# Variants of an antibody Fv against a DUF2384 domain-containing protein

Target, a DUF2384 domain-containing protein from Xanthomonadaceae: MSSQFSENNPRLAGPALKAFSEIAQAWSLTTSEQLSILGLAAGGGDVCLDAVAMGERSTQAIQRISYVIGIYRALHTIFPNRLQANAWVRQVNSGALFKGETALAVMCSGGTDGLSSVRQYLEAGGMIDV

Starting Fv, numbered sequentially along each chain: VH: QVQLQESGPGLVKPSETLSLTCTVSGFFSLLPEWHWVRQAPGKGLEWLGVIDFQGDTFYNTPFTSRLTISVDTSKNQFSLKLSSVTAADTAVYYCARDNIDPFDHWGQGTLVTVSS VL: EIVLTQSPDFQSVTPKEKVTITCRASQSVGFALHWYQQKPDQSPKLLIKHASQSVSGIPSRFSGSGSGTDFTLTINSLEAEDAATYYCQQSYSRPFTFGQGTKLEIK

The predicted pose of the binder on its target:
Amino acid sequence: MSSQFSENNPRLAGPALKAFSEIAQAWSLTTSEQLSILGLAAGGGDVCLDAVAMGERSTQAIQRISYVIGIYRALHTIFPNRLQANAWVRQVNSGALFKGETALAVMCSGGTDGLSSVRQYLEAGGMIDV
Amino acid sequence: QVQLQESGPGLVKPSETLSLTCTVSGFFSLLPEWHWVRQAPGKGLEWLGVIDFQGDTFYNTPFTSRLTISVDTSKNQFSLKLSSVTAADTAVYYCARDNIDPFDHWGQGTLVTVSS
Amino acid sequence: EIVLTQSPDFQSVTPKEKVTITCRASQSVGFALHWYQQKPDQSPKLLIKHASQSVSGIPSRFSGSGSGTDFTLTINSLEAEDAATYYCQQSYSRPFTFGQGTKLEIK
Repeated sequence: MSSQFSENNPRLAGPALKAFSEIAQAWSLTTSEQLSILGLAAGGGDVCLDAVAMGERSTQAIQRISYVIGIYRALHTIFPNRLQANAWVRQVNSGALFKGETALAVMCSGGTDGLSSVRQYLEAGGMIDV
Repeated sequence: QVQLQESGPGLVKPSETLSLTCTVSGFFSLLPEWHWVRQAPGKGLEWLGVIDFQGDTFYNTPFTSRLTISVDTSKNQFSLKLSSVTAADTAVYYCARDNIDPFDHWGQGTLVTVSS
Repeated sequence: EIVLTQSPDFQSVTPKEKVTITCRASQSVGFALHWYQQKPDQSPKLLIKHASQSVSGIPSRFSGSGSGTDFTLTINSLEAEDAATYYCQQSYSRPFTFGQGTKLEIK
């Protein structure tokens, strides 16, 4: 992670949220799925995407958005058909990482490690099944 | 609505550092990656390198020791520095956006001449 | 590094004719092959993405085909305004590379 990313965390929140919103729309993510991916699904209080824009929890959310962007880009390299690329996260996958779950399930429940693992799987072209 | 504009000195002396800035106007998000491409007079296009929103870079092999690409998100700008220039670095320099559809937007290009 | 070789380097063509330009990659690039048009003193302009996908605002006479190592750009019924240099470019792996270009002129 670059020093500029870390040093300018609040200034990146707006552009990061815009990128995430574009991806969320492409993947047809529910609000619950969006919050889970960003680590904002903790109960109680005023937990929403606007809190990220105001700087609260923005460091964690921006880091998670970084992995989400990587996943999105890798999918569009693998699947030049946009519908196919955007549908992949909801497909049931028998590979070693997913064990019959969807990538989206791993992304929602696995925290930063889950996001990182999905990104690494895709960047290796799905060759991490041995 | 996205527009890219290169700026910087058009004349650079040999052995000095070429420094250019690309200003991005219109919609700005972190999803795209930002590239530099150059074209020597009468020659083809040459890819120089890329930077993402995290500041991570990848430089084309001949340039790894001389090229620095950086981003300033507060100004919606990314920059190129190429050190130790020679006449072979004379070219039109383009900045370009990669939004999954590689190079869907280009700046107008700026000619940089390396001469004494 | 993936080398892209275009053919021909130069072609003089009559309006209304069909024009075919090829791009051969030194190793497979899947579908990650894109085509650009560049007119004199202008920036390149994206014509075809991902081998064969259309780009908004580009005339339908431009089409692309191929996968892996062999790709083709086709201009069906050439217009005078299509006089330009055409480049293929791969985004399969870094460093990204361009073909050497194909210059089209009008007879």

All structures and binding effects are computed rather than measured, and may be mistaken.

## Step 1. VH 29 and 55

Replacing S with Y at VH position 29 and G with H at VH position 55 appears highly unfavorable to predicted binding. VH S29 lies against target K18, while VH G55 makes no steady contact. The variant cannot be placed reliably, and either larger side chain might be responsible.

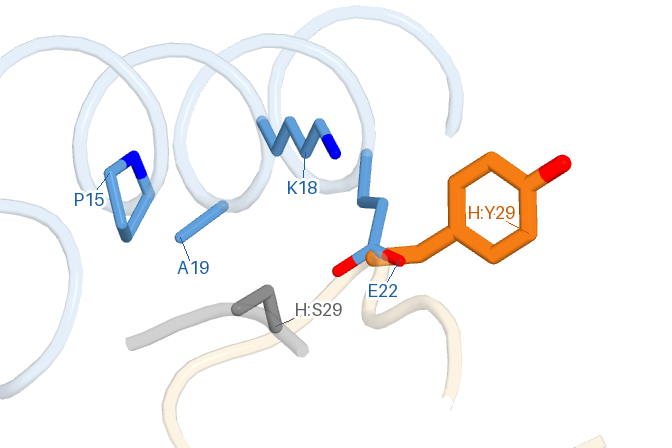
S (gray) to Y (orange) at VH position 29, overlaid on the earlier pose, with target P15, K18, A19 and E22 (blue). Throughout, dashed lines are the polar contacts of just the one model drawn; the text counts only contacts that most of the models share.

## Step 2. VH 33 and VL 31

When E to A at VH position 33 and F to N at VL position 31 enter the starting design, predicted affinity falls. VH E33 forms a salt bridge with target R73, and VL F31 rests on target P80. The new pose is uncertain, but alanine cannot keep the bridge, which may contribute.

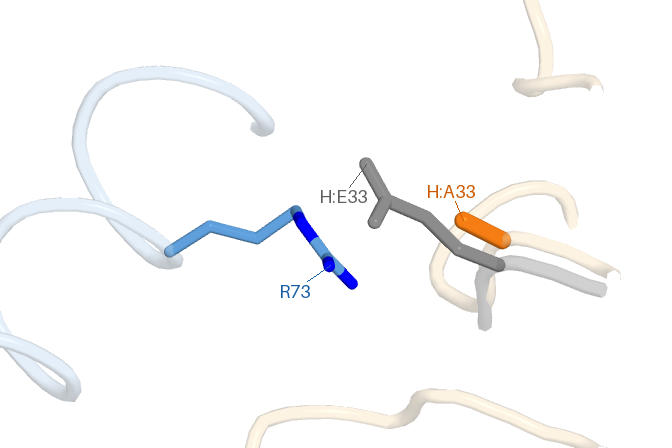
E to A at VH position 33, with target R73.

## Step 3. VH 100

Predicted binding after I to D at VH position 100 is far worse than that of the start. The isoleucine nestles against target Y72, R73 and H76. No dependable pose emerges for aspartate, whose short, charged side chain probably cannot replace this nonpolar packing.

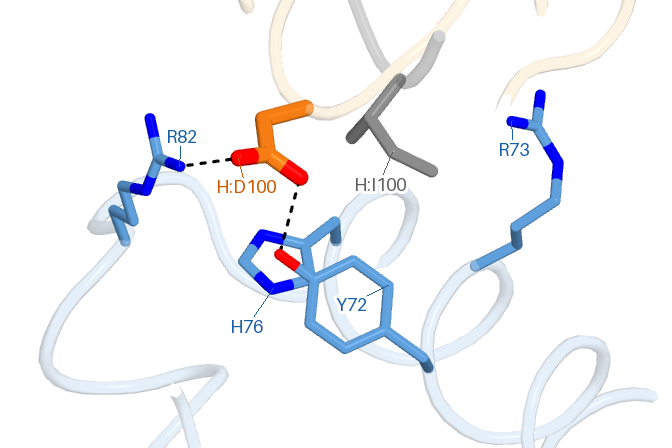
I to D at VH position 100, with target Y72, R73, H76 and R82.

## Step 4. VH 29 and 98

For S to M at VH position 29 with D to Y at VH position 98, computed binding deteriorates sharply. The serine touches target K18, whereas the aspartate has no regular target partner. The resulting complex is poorly defined, and the two effects cannot be separated here.

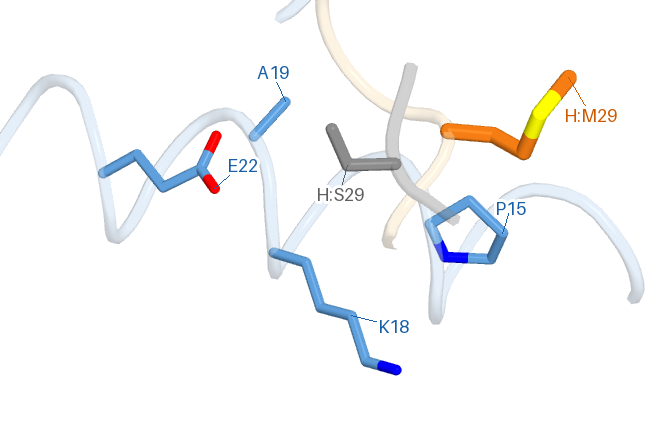
S to M at VH position 29, overlaid on the earlier pose, near target K18 and A19.

## Step 5. VH 29

Predicted binding with S to G at VH position 29 worsens greatly. Glycine removes the side chain that meets target K18, and no clear pose remains. Lost packing or a more flexible CDR-H1 loop could explain this.

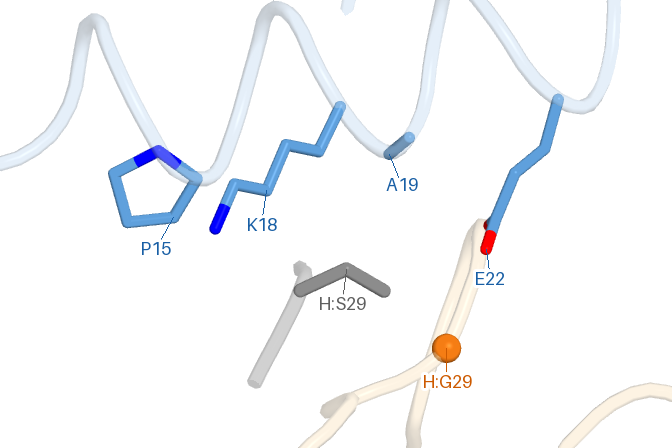
S to G at VH position 29, overlaid on the earlier pose, near target K18 and A19.

## Step 6. VH 30 and 31

Modelling suggests that L to Y at both VH positions 30 and 31 costs much affinity. VH L30 covers target P15 and A16, while VH L31 sits among target A19, I23, I69 and Y72. The tyrosines' placement is unresolved, but this largely nonpolar surface may not accommodate their bulk.

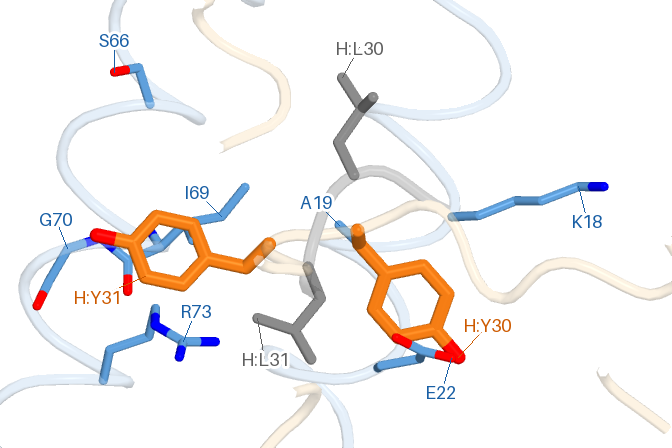
L to Y at VH positions 30 and 31, overlaid on the earlier pose, near target A19, I69 and R73.

## Step 7. VH 31

L to W at VH position 31 seems strongly unfavorable to predicted binding. Besides its packing, VH L31 hydrogen-bonds through its backbone to target R73. Tryptophan yields no trustworthy pose despite being hydrophobic, suggesting that leucine's size and shape matter.

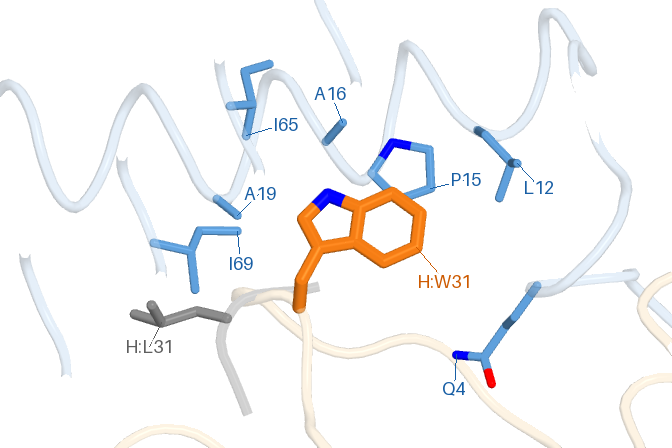
L to W at VH position 31, near target P15, A16, A19 and I69.

## Step 8. VH 98

When D to R is introduced at VH position 98, predicted affinity falls steeply. Contacts do not explain this, since the aspartate has no steady ones with the target and the variant's are uncertain. VH D98 may instead support the shape of CDR-H3.

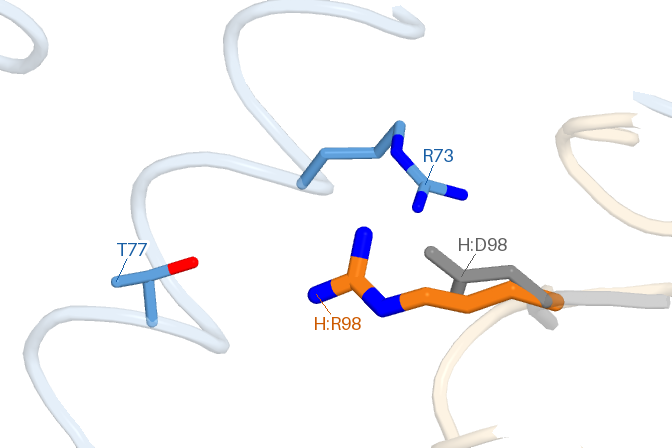
D to R at VH position 98, overlaid on the earlier pose, with target R73 and T77.

## Step 9. VH 98

Modelled binding after D to Y at VH position 98 is far worse than that of the start, with no reliable pose. This replacement alone could account for step 4. Both a cationic and an aromatic residue fare badly, suggesting that the loop needs something small or acidic here.

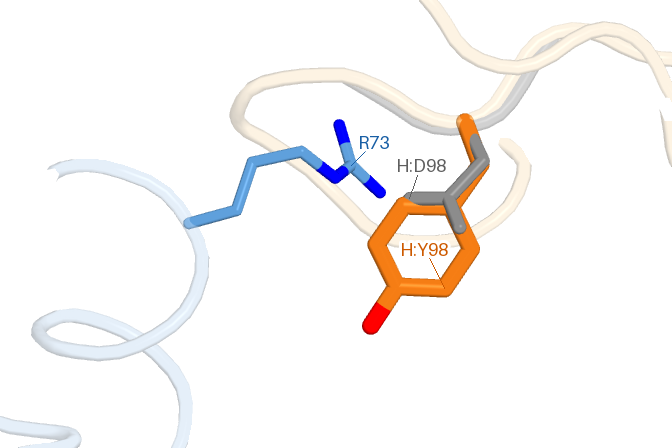
D to Y at VH position 98, overlaid on the earlier pose, with target R73.

## Step 10. VH 53 and 100

For F to T at VH position 53 with I to E at VH position 100, predicted binding deteriorates severely. VH F53 lies against target F5, S66 and I69, and VH I100 against target Y72, R73 and H76. The new arrangement is unclear, but either replacement could sacrifice nonpolar packing. The start remains the best design so far.

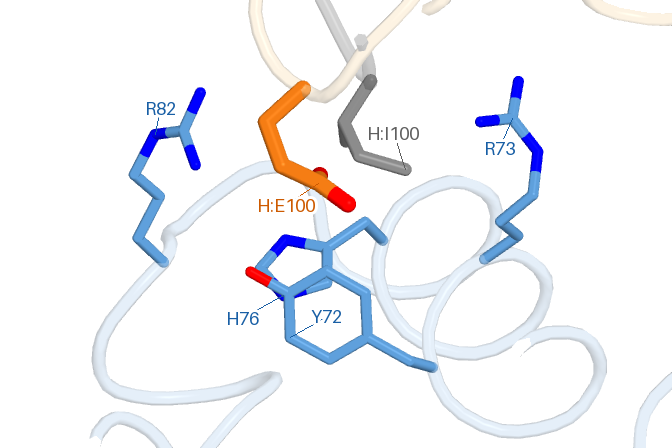
I to E at VH position 100, overlaid on the earlier pose, with target Y72, R73, H76 and R82.

## Step 11. VH 27 and VL 31

Predicted binding with F to Y at VH position 27 and F to N at VL position 31 improves, and both are carried forward. VH F27 touches only target K18. Tyrosine keeps that contact, reaches target E22, and hydrogen-bonds to E22 and the K18 backbone. VH S29 also gains contact with target A19, while VL N31 only grazes target P80, where phenylalanine rested.

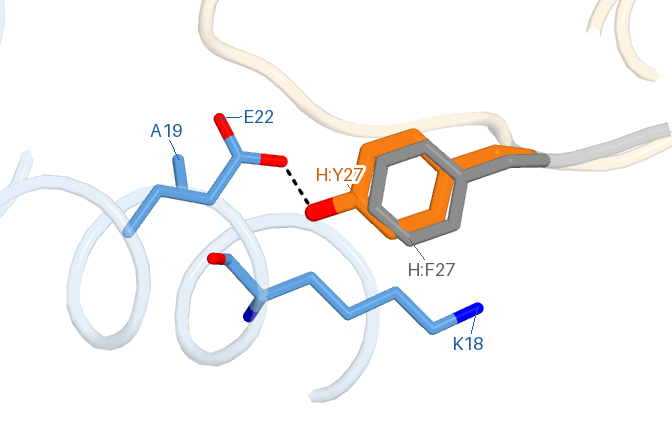
F to Y at VH position 27, with target K18, A19 and E22.

## Step 12. VH 27

Modelling suggests that, upon Y to F at VH position 27, the best design so far loses affinity. The hydrogen bonds to target K18 and E22 disappear, as does packing of VH S29 against target A19 and VH I100 against target R73. This isolates the value of the hydroxyl, and tyrosine stays.

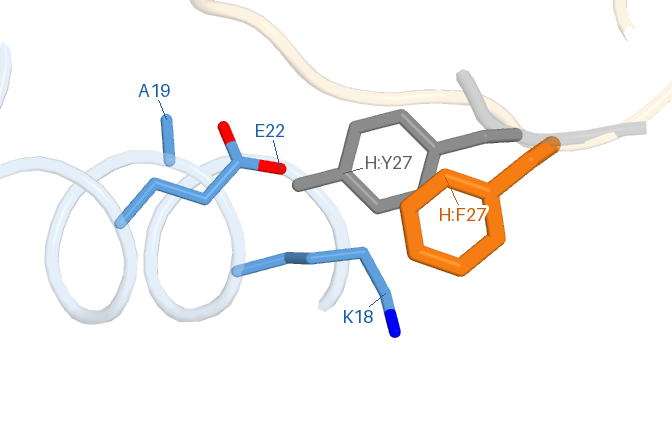
Y to F at VH position 27, with target K18, A19 and E22.

## Step 13. VH 53

F to Y at VH position 53 appears largely inconsequential for predicted binding. The ring still meets target F5 and I69, while packing against target S66 becomes a hydrogen bond. That bond may merely repay the cost of desolvating the hydroxyl. Phenylalanine is retained.

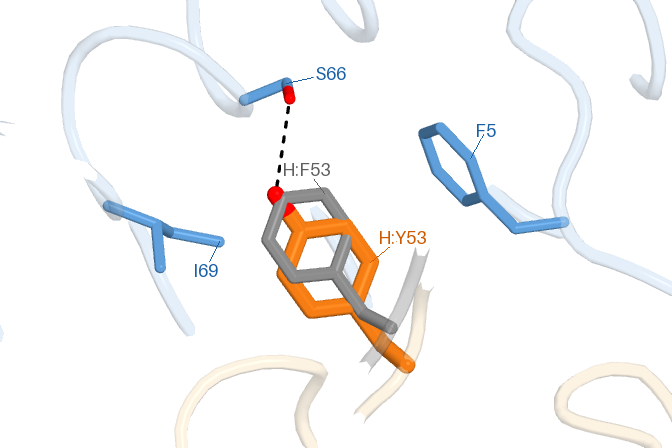
F to Y at VH position 53, with target F5, S66 and I69.

## Step 14. VH 27 and 100

When Y to F at VH position 27 accompanies I to L at VH position 100, predicted affinity falls, and neither is kept. VH position 27 again loses its hydrogen bonds, while leucine contacts target Y72 and H76 but not R73. Step 12 shows these losses without leucine, so its own effect is unknown.

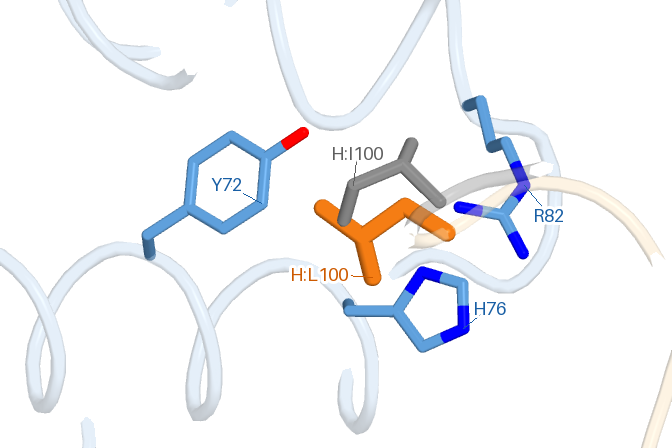
I to L at VH position 100, the old binder overlaid on the new pose, with target Y72, H76 and R82.

## Step 15. VL 53

Predicted binding after Q to E at VL position 53 is better than that of the best design so far, and the replacement is kept. Glutamine only brushes target P80, whereas glutamate forms a salt bridge with target R82, which VL H50 now also contacts. Charge complementarity probably explains the gain.

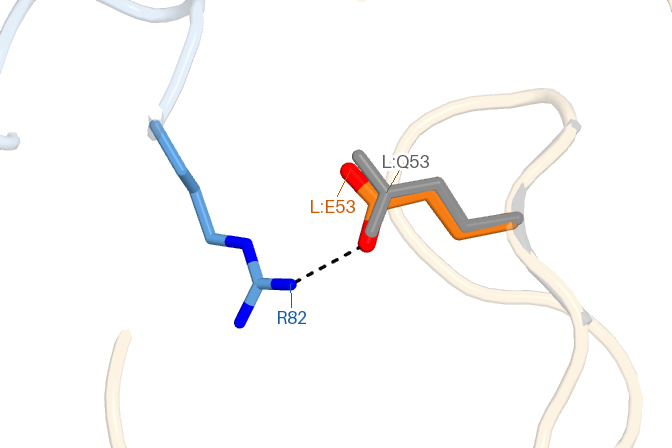
Q to E at VL position 53, the old binder overlaid on the new pose, with target R82.

## Step 16. VH 28 and VL 31

For F to L at VH position 28 with N to R at VL position 31, computed binding improves, and both are kept. Leucine rests on target P15 as phenylalanine did, while arginine loses asparagine's faint contact with target P80. VH S29 trades packing against target A19 for a hydrogen bond to its backbone, VH T73 meets target L12 and P15, and VH I100 leaves target R73. The interface may settle differently, but neither replacement can be credited alone.

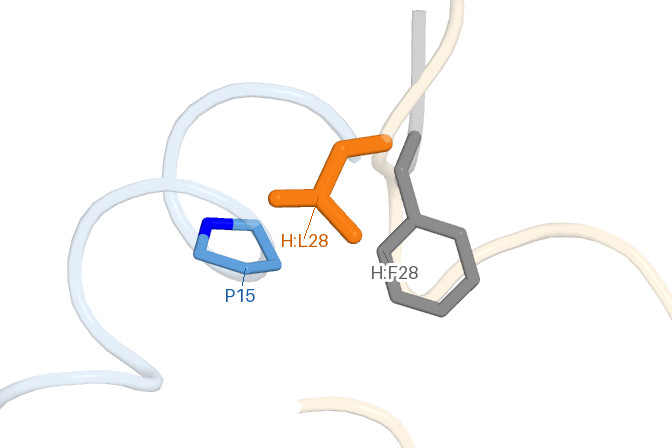
F to L at VH position 28, with target P15.

## What the predictions favor

The best design overall, predicted to bind far better than the start, carries VH Y27 and L28 with VL R31 and E53: VH: QVQLQESGPGLVKPSETLSLTCTVSGYLSLLPEWHWVRQAPGKGLEWLGVIDFQGDTFYNTPFTSRLTISVDTSKNQFSLKLSSVTAADTAVYYCARDNIDPFDHWGQGTLVTVSS VL: EIVLTQSPDFQSVTPKEKVTITCRASQSVGRALHWYQQKPDQSPKLLIKHASESVSGIPSRFSGSGSGTDFTLTINSLEAEDAATYYCQQSYSRPFTFGQGTKLEIK

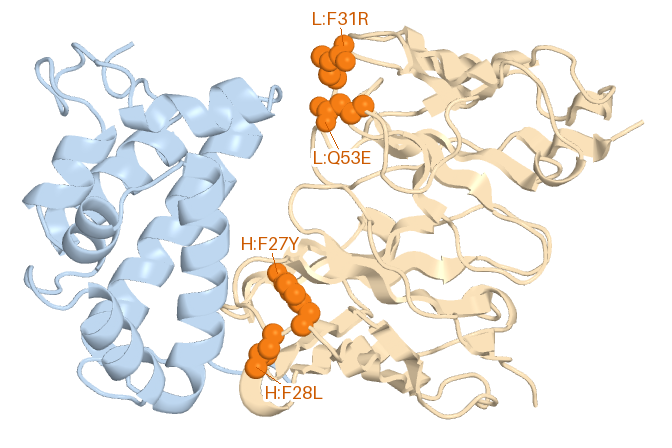
The final complex, with the target pale blue, the binder pale orange and side chains differing from the start as orange spheres.

CDR-H1 carries much of the modelled interface. The predictions favor tyrosine at VH position 27 and serine at 29, both hydrogen-bonding to target E22, and leucines at VH positions 30 and 31 against the nonpolar helical surface. Either phenylalanine or tyrosine suits VH position 53, while VH position 100 favors an aliphatic residue against target Y72 and H76. Acidic side chains complement the target's arginines, with VH E33 serving target R73, and VH D101 and VL E53 serving target R82, although the VL E53 bridge is not evident in the final model.

The replacements to avoid are large aromatics at VH position 31, glycine and possibly bulky residues at VH position 29, acids at VH position 100, and arginine or tyrosine in place of VH D98, which appears to matter even without steady target contact.